User: A glutamine flanked by alanines on a helix sits at the heart of this site on nicotinate-nucleotide pyrophosphorylase [carboxylating], from Actinomycetota.

The target is: MTAPAEGWRDLVARALAEDLGDGDVTSTAVVPAEARARAVIVQKQAGILFGLGVAAEVFHQAGGGEFERLAEEGELRSEVPAEVALISGSARALLAGERVALNLLGRLSGIATLTAQFVAAAASEEGAAAVLDTRKTTPGLRELEKAAVRAGGGRSHRHGLYDAVLIKENHIALAGGDLTEAVARARSARPDLPVEVECRNMQEVDAALGSGASRLLLDNMGPDGLAAAVAAREEHAARGDGRPELEASGGVTLESIGAISATGVDFVSVGALTHSAPALDLSMLLEPA

The starting minibinder, 63 residues long, is: MEFKIVNKSKGKKYVLNEKEAKKLVEIAKKGGKPQKISKDFDVSKMSKKEYDNFLILAIFKLQ

Computed backbone of the complex, before any changes:
Amino acid sequence: MTAPAEGWRDLVARALAEDLGDGDVTSTAVVPAEARARAVIVQKQAGILFGLGVAAEVFHQAGGGEFERLAEEGELRSEVPAEVALISGSARALLAGERVALNLLGRLSGIATLTAQFVAAAASEEGAAAVLDTRKTTPGLRELEKAAVRAGGGRSHRHGLYDAVLIKENHIALAGGDLTEAVARARSARPDLPVEVECRNMQEVDAALGSGASRLLLDNMGPDGLAAAVAAREEHAARGDGRPELEASGGVTLESIGAISATGVDFVSVGALTHSAPALDLSMLLEPA
Amino acid sequence: MEFKIVNKSKGKKYVLNEKEAKKLVEIAKKGGKPQKISKDFDVSKMSKKEYDNFLILAIFKLQ
């Protein structure tokens, strides 16, 4: 059995250590050690909740207590404010965990919510493109942030450098300048991995279509360039030479993604989902037990 | 505002104007069921995914 989730539990530990340092000086000074409390997490903004399991882990590591989920994740919630989790336990533990739990839950929910907006916008002008995450994630949070994208209806790009080949101009130059040979070398070395080639203009698209790549990443090509690339892919496919997938990338916004999707590209990758998503507005209300 | 959403499984295209968006959001805030919003826009026959797509776009565009 693979154990893929251990990394984010270590992240929770590091986040708590950062926030606590040598101790919560206010709570140890004014909150009795045996005090018990009950807290409720409130979603204050319409959006998609994601990360309750991470929040539960924060309170577990902070000193324990009972964590009860009150709401479903991955669905748009428009009736707000809404209670989404109940935590009971040591008052000091709840106070110690509050900020880290809300920070992670708010960030992951913000990513899911922004992703859902991009997914809806991509469908708004007759396009069918899937919305992809990227590697533009917070260092150490990639697993969680990609899960948040999926919770918002997006799909995953490669997780890291290790699970798909993406050939860019620098790789071609350092490998001797021949794209077709670079693709052939990649396929020979790793026949188990898909090969994607980055293209910045139609000359590079035409070369990449003949290279044996399974996907072309179309970097900053605008709707006219994307439409031209789609037409070239269809002509290539009509000759029986394969049908590489097309991925639009670069500077994609909520305002532009509809037109981009309508060109007929298969995917649109959006770095902003994980590098610029605003946190979803959440709060915690705490009462003596 | 106007935005479009296409239901791929049914081939239908839906267009939402600002008045319809405001009514959709008002109904959703009260926990109301999907229902006919206007003469030209009836969400009662939409899938939950289609409805949520319209709703999230309406919510964030009206801000």

How do they meet?

Model: The binder's second helix lays Ile56, Leu57 and Phe60 around that glutamine, target Gln117, and its neighbours Ala116, Ala120 and Ala121. Binder Asp52, Leu55 and Ile56 meet Leu76 in a target loop, while the binder's strands reach target Glu126. All structures here, and all verdicts on whether binding rises, falls or holds, are computed rather than measured.

User: What happens with Asp52Thr and Phe60Lys together?

Model: Binder Asp52 rests against target Leu76, and Phe60 against target Thr113 and Gln117. Predicted binding is weaker, so the start remains the running best. The binder adopts a different pose, with Thr52 on target Pro32 and Lys60 forming a salt bridge to target Glu98. Replacing a ring with a charge may undermine the original placement, though neither edit is isolated.

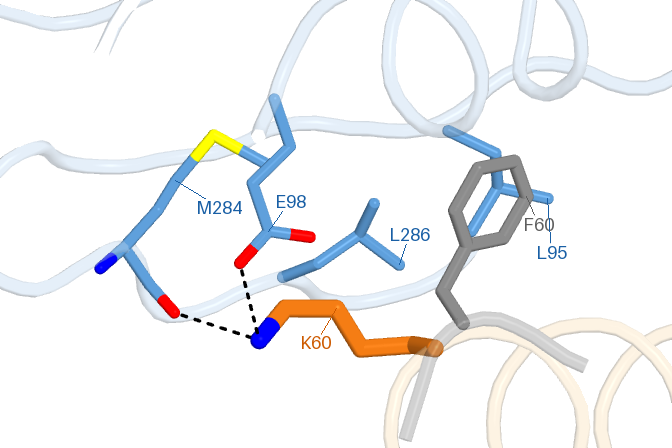
Phe60Lys with the old binder laid onto the new pose, showing the old side chain in gray, the new in orange, and target Leu95, Glu98, Met284 and Leu286 in blue. These views use one predicted model apiece and draw its polar contacts as dashes; the text follows the consensus of the predictions, so the two can differ.

User: And Lys29Glu with Leu57Met?

Model: Lys29, in the binder's first helix, only grazes target Ser78 and Glu79, while Leu57 covers target Ala120 and Ala121. The pair is predicted to be harmless but brings no gain and is not kept. Glu29 stays peripheral, and Met57 covers both alanines and reaches target Ser124. A long, nonpolar methionine seems a fair substitute for leucine.

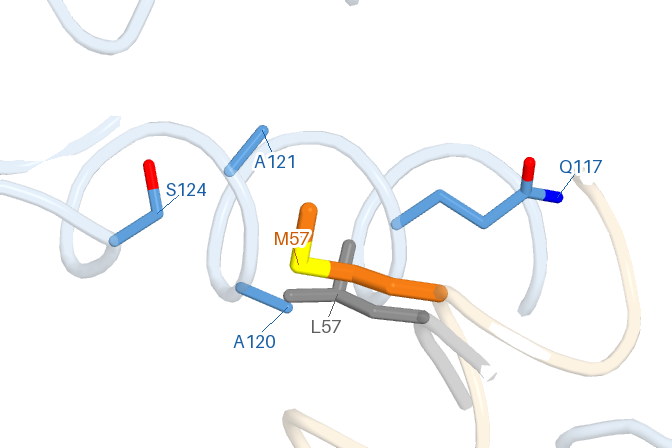
Leu57Met beside target Gln117, Ala120, Ala121 and Ser124.

User: What about Lys8Arg and Phe60Tyr?

Model: Lys8, on the binder's first strand, touches target Ala128, and Phe60 lies on target Thr113 and Gln117. Predicted affinity increases, making this variant the running best. Arg8 forms a salt bridge with target Glu126 and a hydrogen bond to the backbone of target Glu125. Tyr60 sits against target Gln117 and Leu254. Arginine's several hydrogen-bond donors plausibly suit the acidic loop, but either edit could supply the gain.

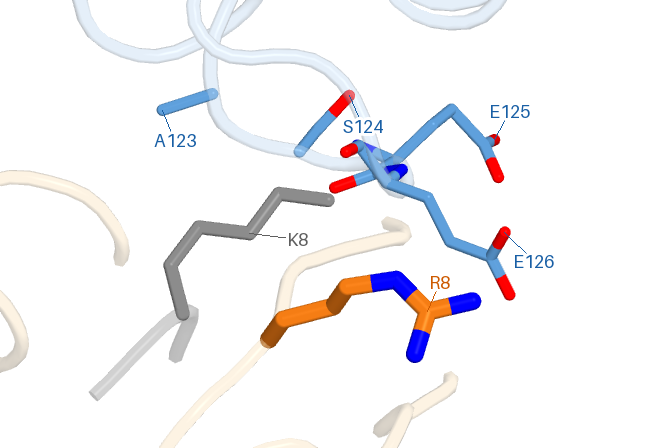
Lys8Arg with target Ala123, Ser124, Glu125 and Glu126, the old binder laid onto the new pose.

User: How does Asn7Phe fare?

Model: Asn7, on the same strand, contacts target Ser124. Predicted binding is essentially unchanged, and asparagine stays. Phe7 meets the same serine, while binder Arg8 switches its salt bridge from target Glu126 to Glu125. The ring apparently finds little extra surface to bury.

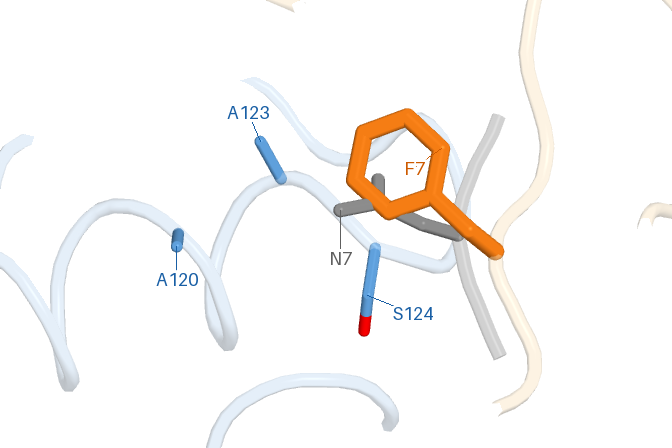
Asn7Phe near target Ala120, Ala123 and Ser124.

User: What do Leu55Pro and Ile56Met do?

Model: Both original residues contact target Leu76, and Ile56 also meets target Ala116 and Gln117. The pair is predicted to destabilize the complex severely and is dropped. No reliable placement emerges, so there are no new contacts to read. Proline lacks the backbone hydrogen a helix needs and may distort the second helix, though methionine could contribute too.

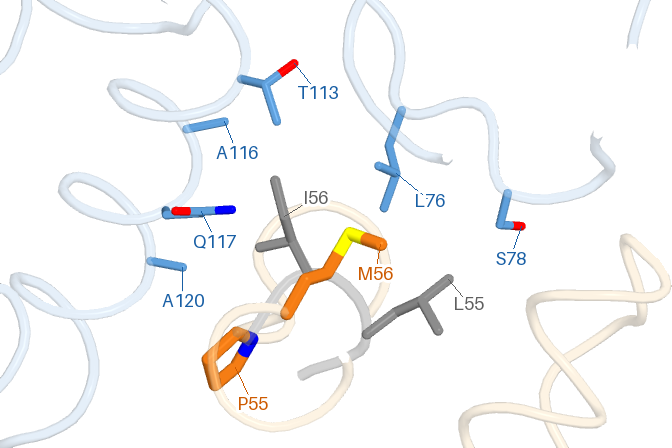
Ile56Met and Leu55Pro laid onto the earlier design's pose, with target Leu76, Ser78, Thr113, Ala116, Gln117 and Ala120.

User: And Leu57Val alone?

Model: Leu57 lies over target Ala120 and Ala121. Predicted affinity decreases sharply, so leucine is retained. Val57 hardly reaches those alanines or target Gln117. Since methionine is tolerated here, reach probably matters: alanines project so little that the binder must fill the gap. Valine is also less comfortable in a helix.

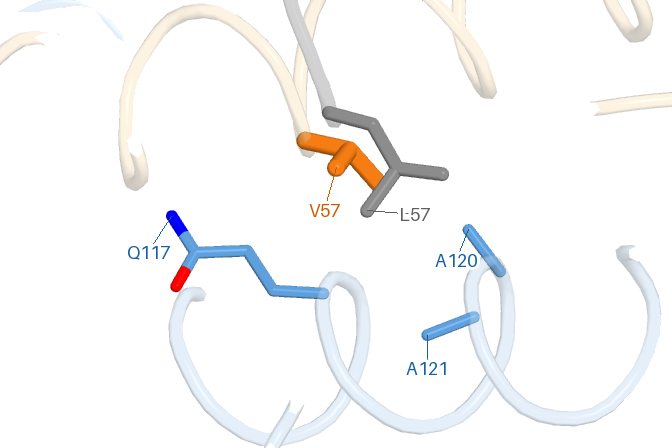
Leu57Val opposite target Gln117, Ala120 and Ala121.

User: What comes of Lys29Thr with Lys30Ser?

Model: Both first-helix lysines brush target Glu79, and Lys29 also skims target Ser78. The edits are predicted to be helpful, and both enter the running best. Thr29 settles against target Ser78, while Ser30 remains marginal. Farther away, binder Tyr60 trades target Leu254 for Thr113 and gains hydrogen bonds to target Gln45 and the backbone of target Ala46. Shorter side chains may let the binder seat closer, but their separate shares are unknown.

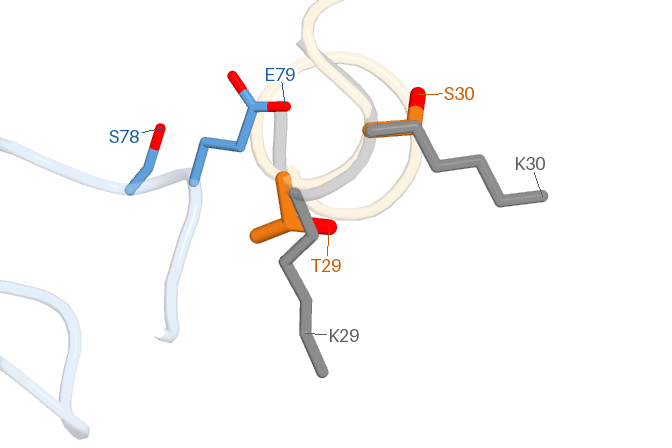
Lys29Thr and Lys30Ser next to target Ser78 and Glu79.

User: What does Ile56Leu do?

Model: Ile56 spans target Leu76, Ala116 and Gln117. With leucine, predicted binding is stronger, and this becomes the running best. Leu56 keeps those partners, and its backbone forms a hydrogen bond to target Gln117. Binder Thr29 gains a backbone-to-backbone hydrogen bond with target Val80. Binder Tyr60 picks up target Leu114 but gives up its new hydrogen bonds, and binder Lys13 loses a salt bridge. Moving the side chain's branch away from the backbone probably lets the helix fit more snugly.

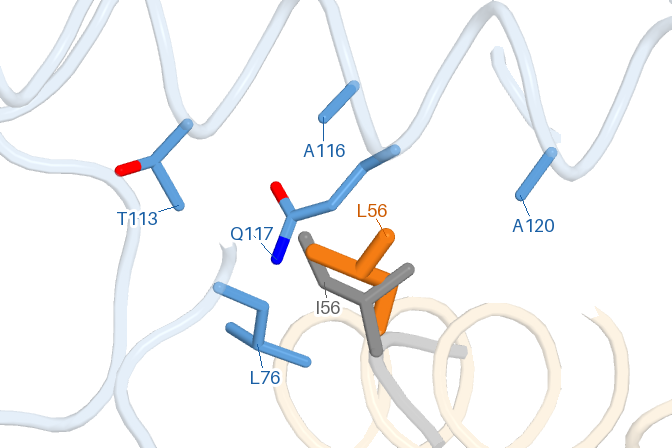
Ile56Leu among target Leu76, Thr113, Ala116, Gln117 and Ala120.

User: How about Lys61Met?

Model: Lys61, near the end of the second helix, makes a salt bridge with target Glu255. Predicted affinity holds about level, and the edit is not carried forward. Met61 has no lasting contact, but the binder's Met1, Phe3 and Ile5 now touch the target as a few other contacts lapse. The salt bridge seems dispensable, or else these shifts compensate for it.

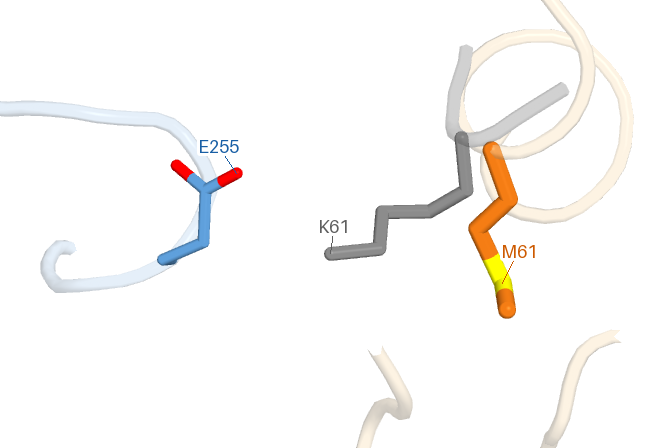
Lys61Met with target Glu255.

User: What happens with Ala28Ile and Asn53Asp?

Model: Ala28, in the first helix, lightly meets target Ser78 and Glu79, and Asn53, in the second, rests on target Ala120. Predicted binding is far weaker, so neither is kept. The variant has no dependable docking position. Isoleucine might crowd the loop, or aspartate might bury a charge against alanine; this variant cannot distinguish the two.

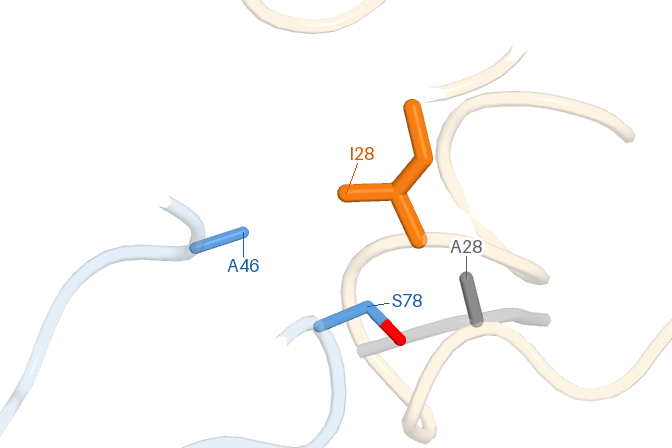
Ala28Ile laid onto the earlier design's pose, with target Ala46 and Ser78.

User: And Gly31Asn with Leu56Val?

Model: Gly31, in a binder loop, just skims target Glu79, whereas Leu56 engages target Leu76, Ala116 and Gln117. This pair is predicted to be very harmful, and the running best stands. Asn31 remains at the fringe, Val56 loses target Leu76 and the hydrogen bond to Gln117, and binder Thr29 leaves target Val80. Valine is probably too short to span the site, although losing a flexible glycine may also cost something.

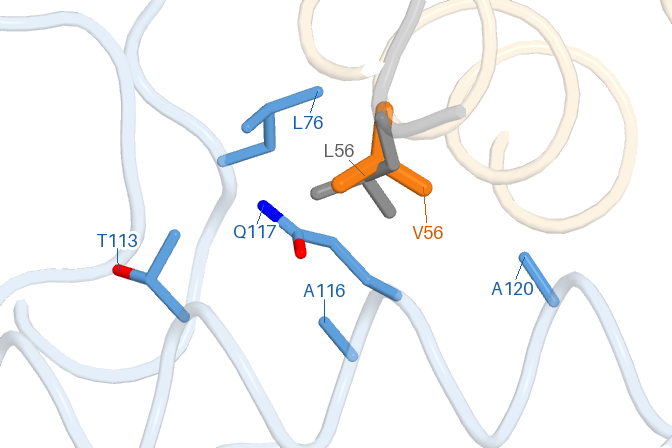
Leu56Val with target Leu76, Thr113, Ala116, Gln117 and Ala120.

User: What if Thr29Lys and Tyr60Phe restore two starting residues?

Model: Thr29 touches target Val80 and bonds to it through the backbone, and Tyr60 lies against target Leu114, Gln117 and Leu254. Predicted affinity decreases, so threonine and tyrosine stay. Lys29 still touches target Val80 but lacks the hydrogen bond, while Phe60 keeps the tyrosine's partners. The lost bond is a plausible cause, yet a role for the tyrosine hydroxyl cannot be excluded.

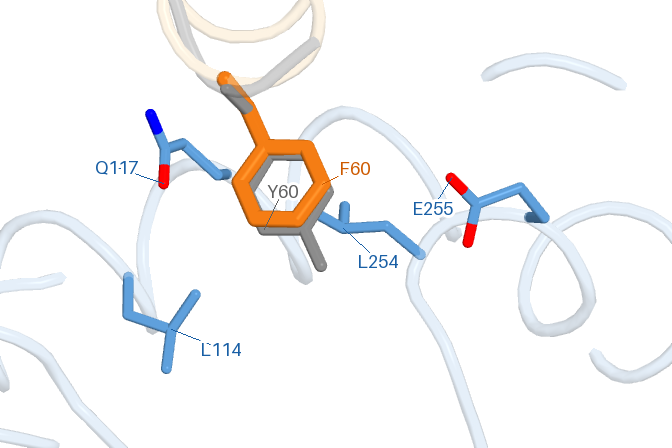
Tyr60Phe beside target Leu114, Gln117, Leu254 and Glu255.

User: How do Leu57Gly and Ile59Val fare?

Model: Leu57 covers target Ala120 and Ala121, while Ile59, on the same helix, makes only glancing contact with target Ala46 and Gln117. The edits are predicted to destabilize the complex greatly and are set aside. The binder cannot be placed with any certainty. Glycine removes the side chain and tends to loosen helices, which fits the need for reach suggested by Leu57Val, though Ile59Val may add to the loss.

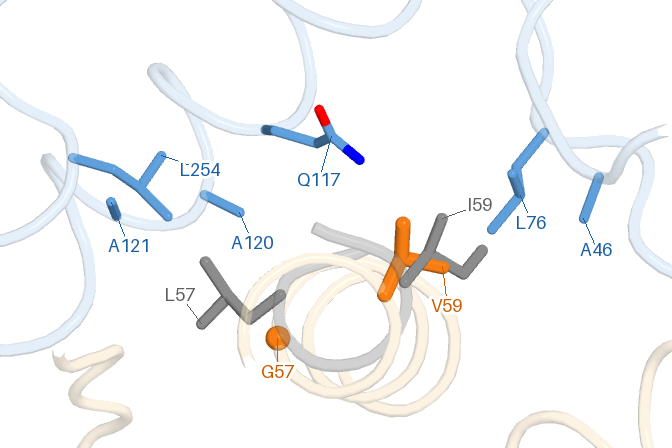
Ile59Val and Leu57Gly laid onto the earlier design's pose, with target Ala46, Leu76, Gln117, Ala120, Ala121 and Leu254.

User: What about Leu55Gln?

Model: Leu55 leans on target Leu76. Predicted binding is much weaker, and leucine remains. Gln55 still meets target Leu76 and even adds a hydrogen bond to target Ser78. However, binder Thr29 loses its backbone bond, and binder Asn7 and Arg8 lose packing. A polar amide is probably a poor cover for the target's leucine, and the added bond does not appear to repay that cost.

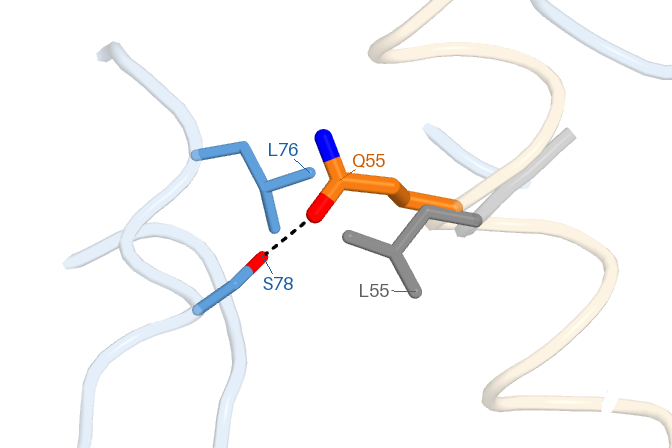
Leu55Gln near target Leu76 and Ser78.

User: Which design is best overall?

Model: It is the one combining Lys8Arg, Lys29Thr, Lys30Ser, Ile56Leu and Phe60Tyr. Its predicted binding is far stronger than the start's, and its interface is modelled with confidence.

Its sequence is: MEFKIVNRSKGKKYVLNEKEAKKLVEIATSGGKPQKISKDFDVSKMSKKEYDNFLLLAIYKLQ

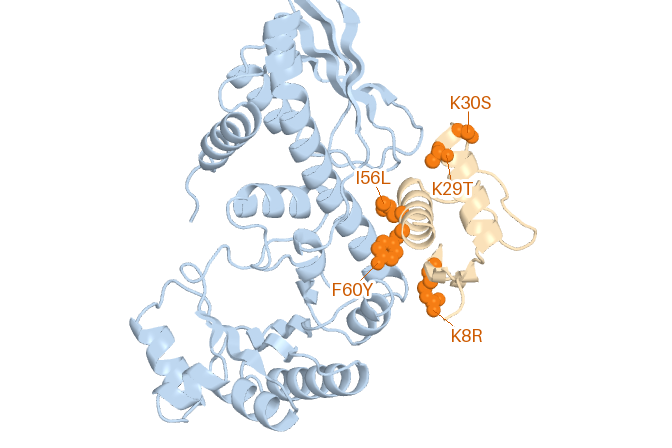
The whole final complex, with the target pale blue, the binder pale orange and the side chains that differ from the start as orange spheres.

User: So what does this target want from a binder?

Model: The predictions favor a helix with a nonpolar face and enough reach: leucine at binder position 55 against target Leu76, leucine at 56 spanning target Leu76, Ala116 and Gln117, and leucine or methionine at 57 over target Ala120 and Ala121. On evidence from paired edits only, they also favor tyrosine at 60 beside target Gln117, arginine at 8 by the acidic loop, and small polar residues at 29 and 30. Binder positions 7 and 61 appear more forgiving.

They disfavor valine at 57 and glutamine at 55. Less certainly, because each comes with another edit, they argue against lysine at 60, isoleucine at 28, aspartate at 53, valine at 56, and proline or glycine within the helix that carries the interface.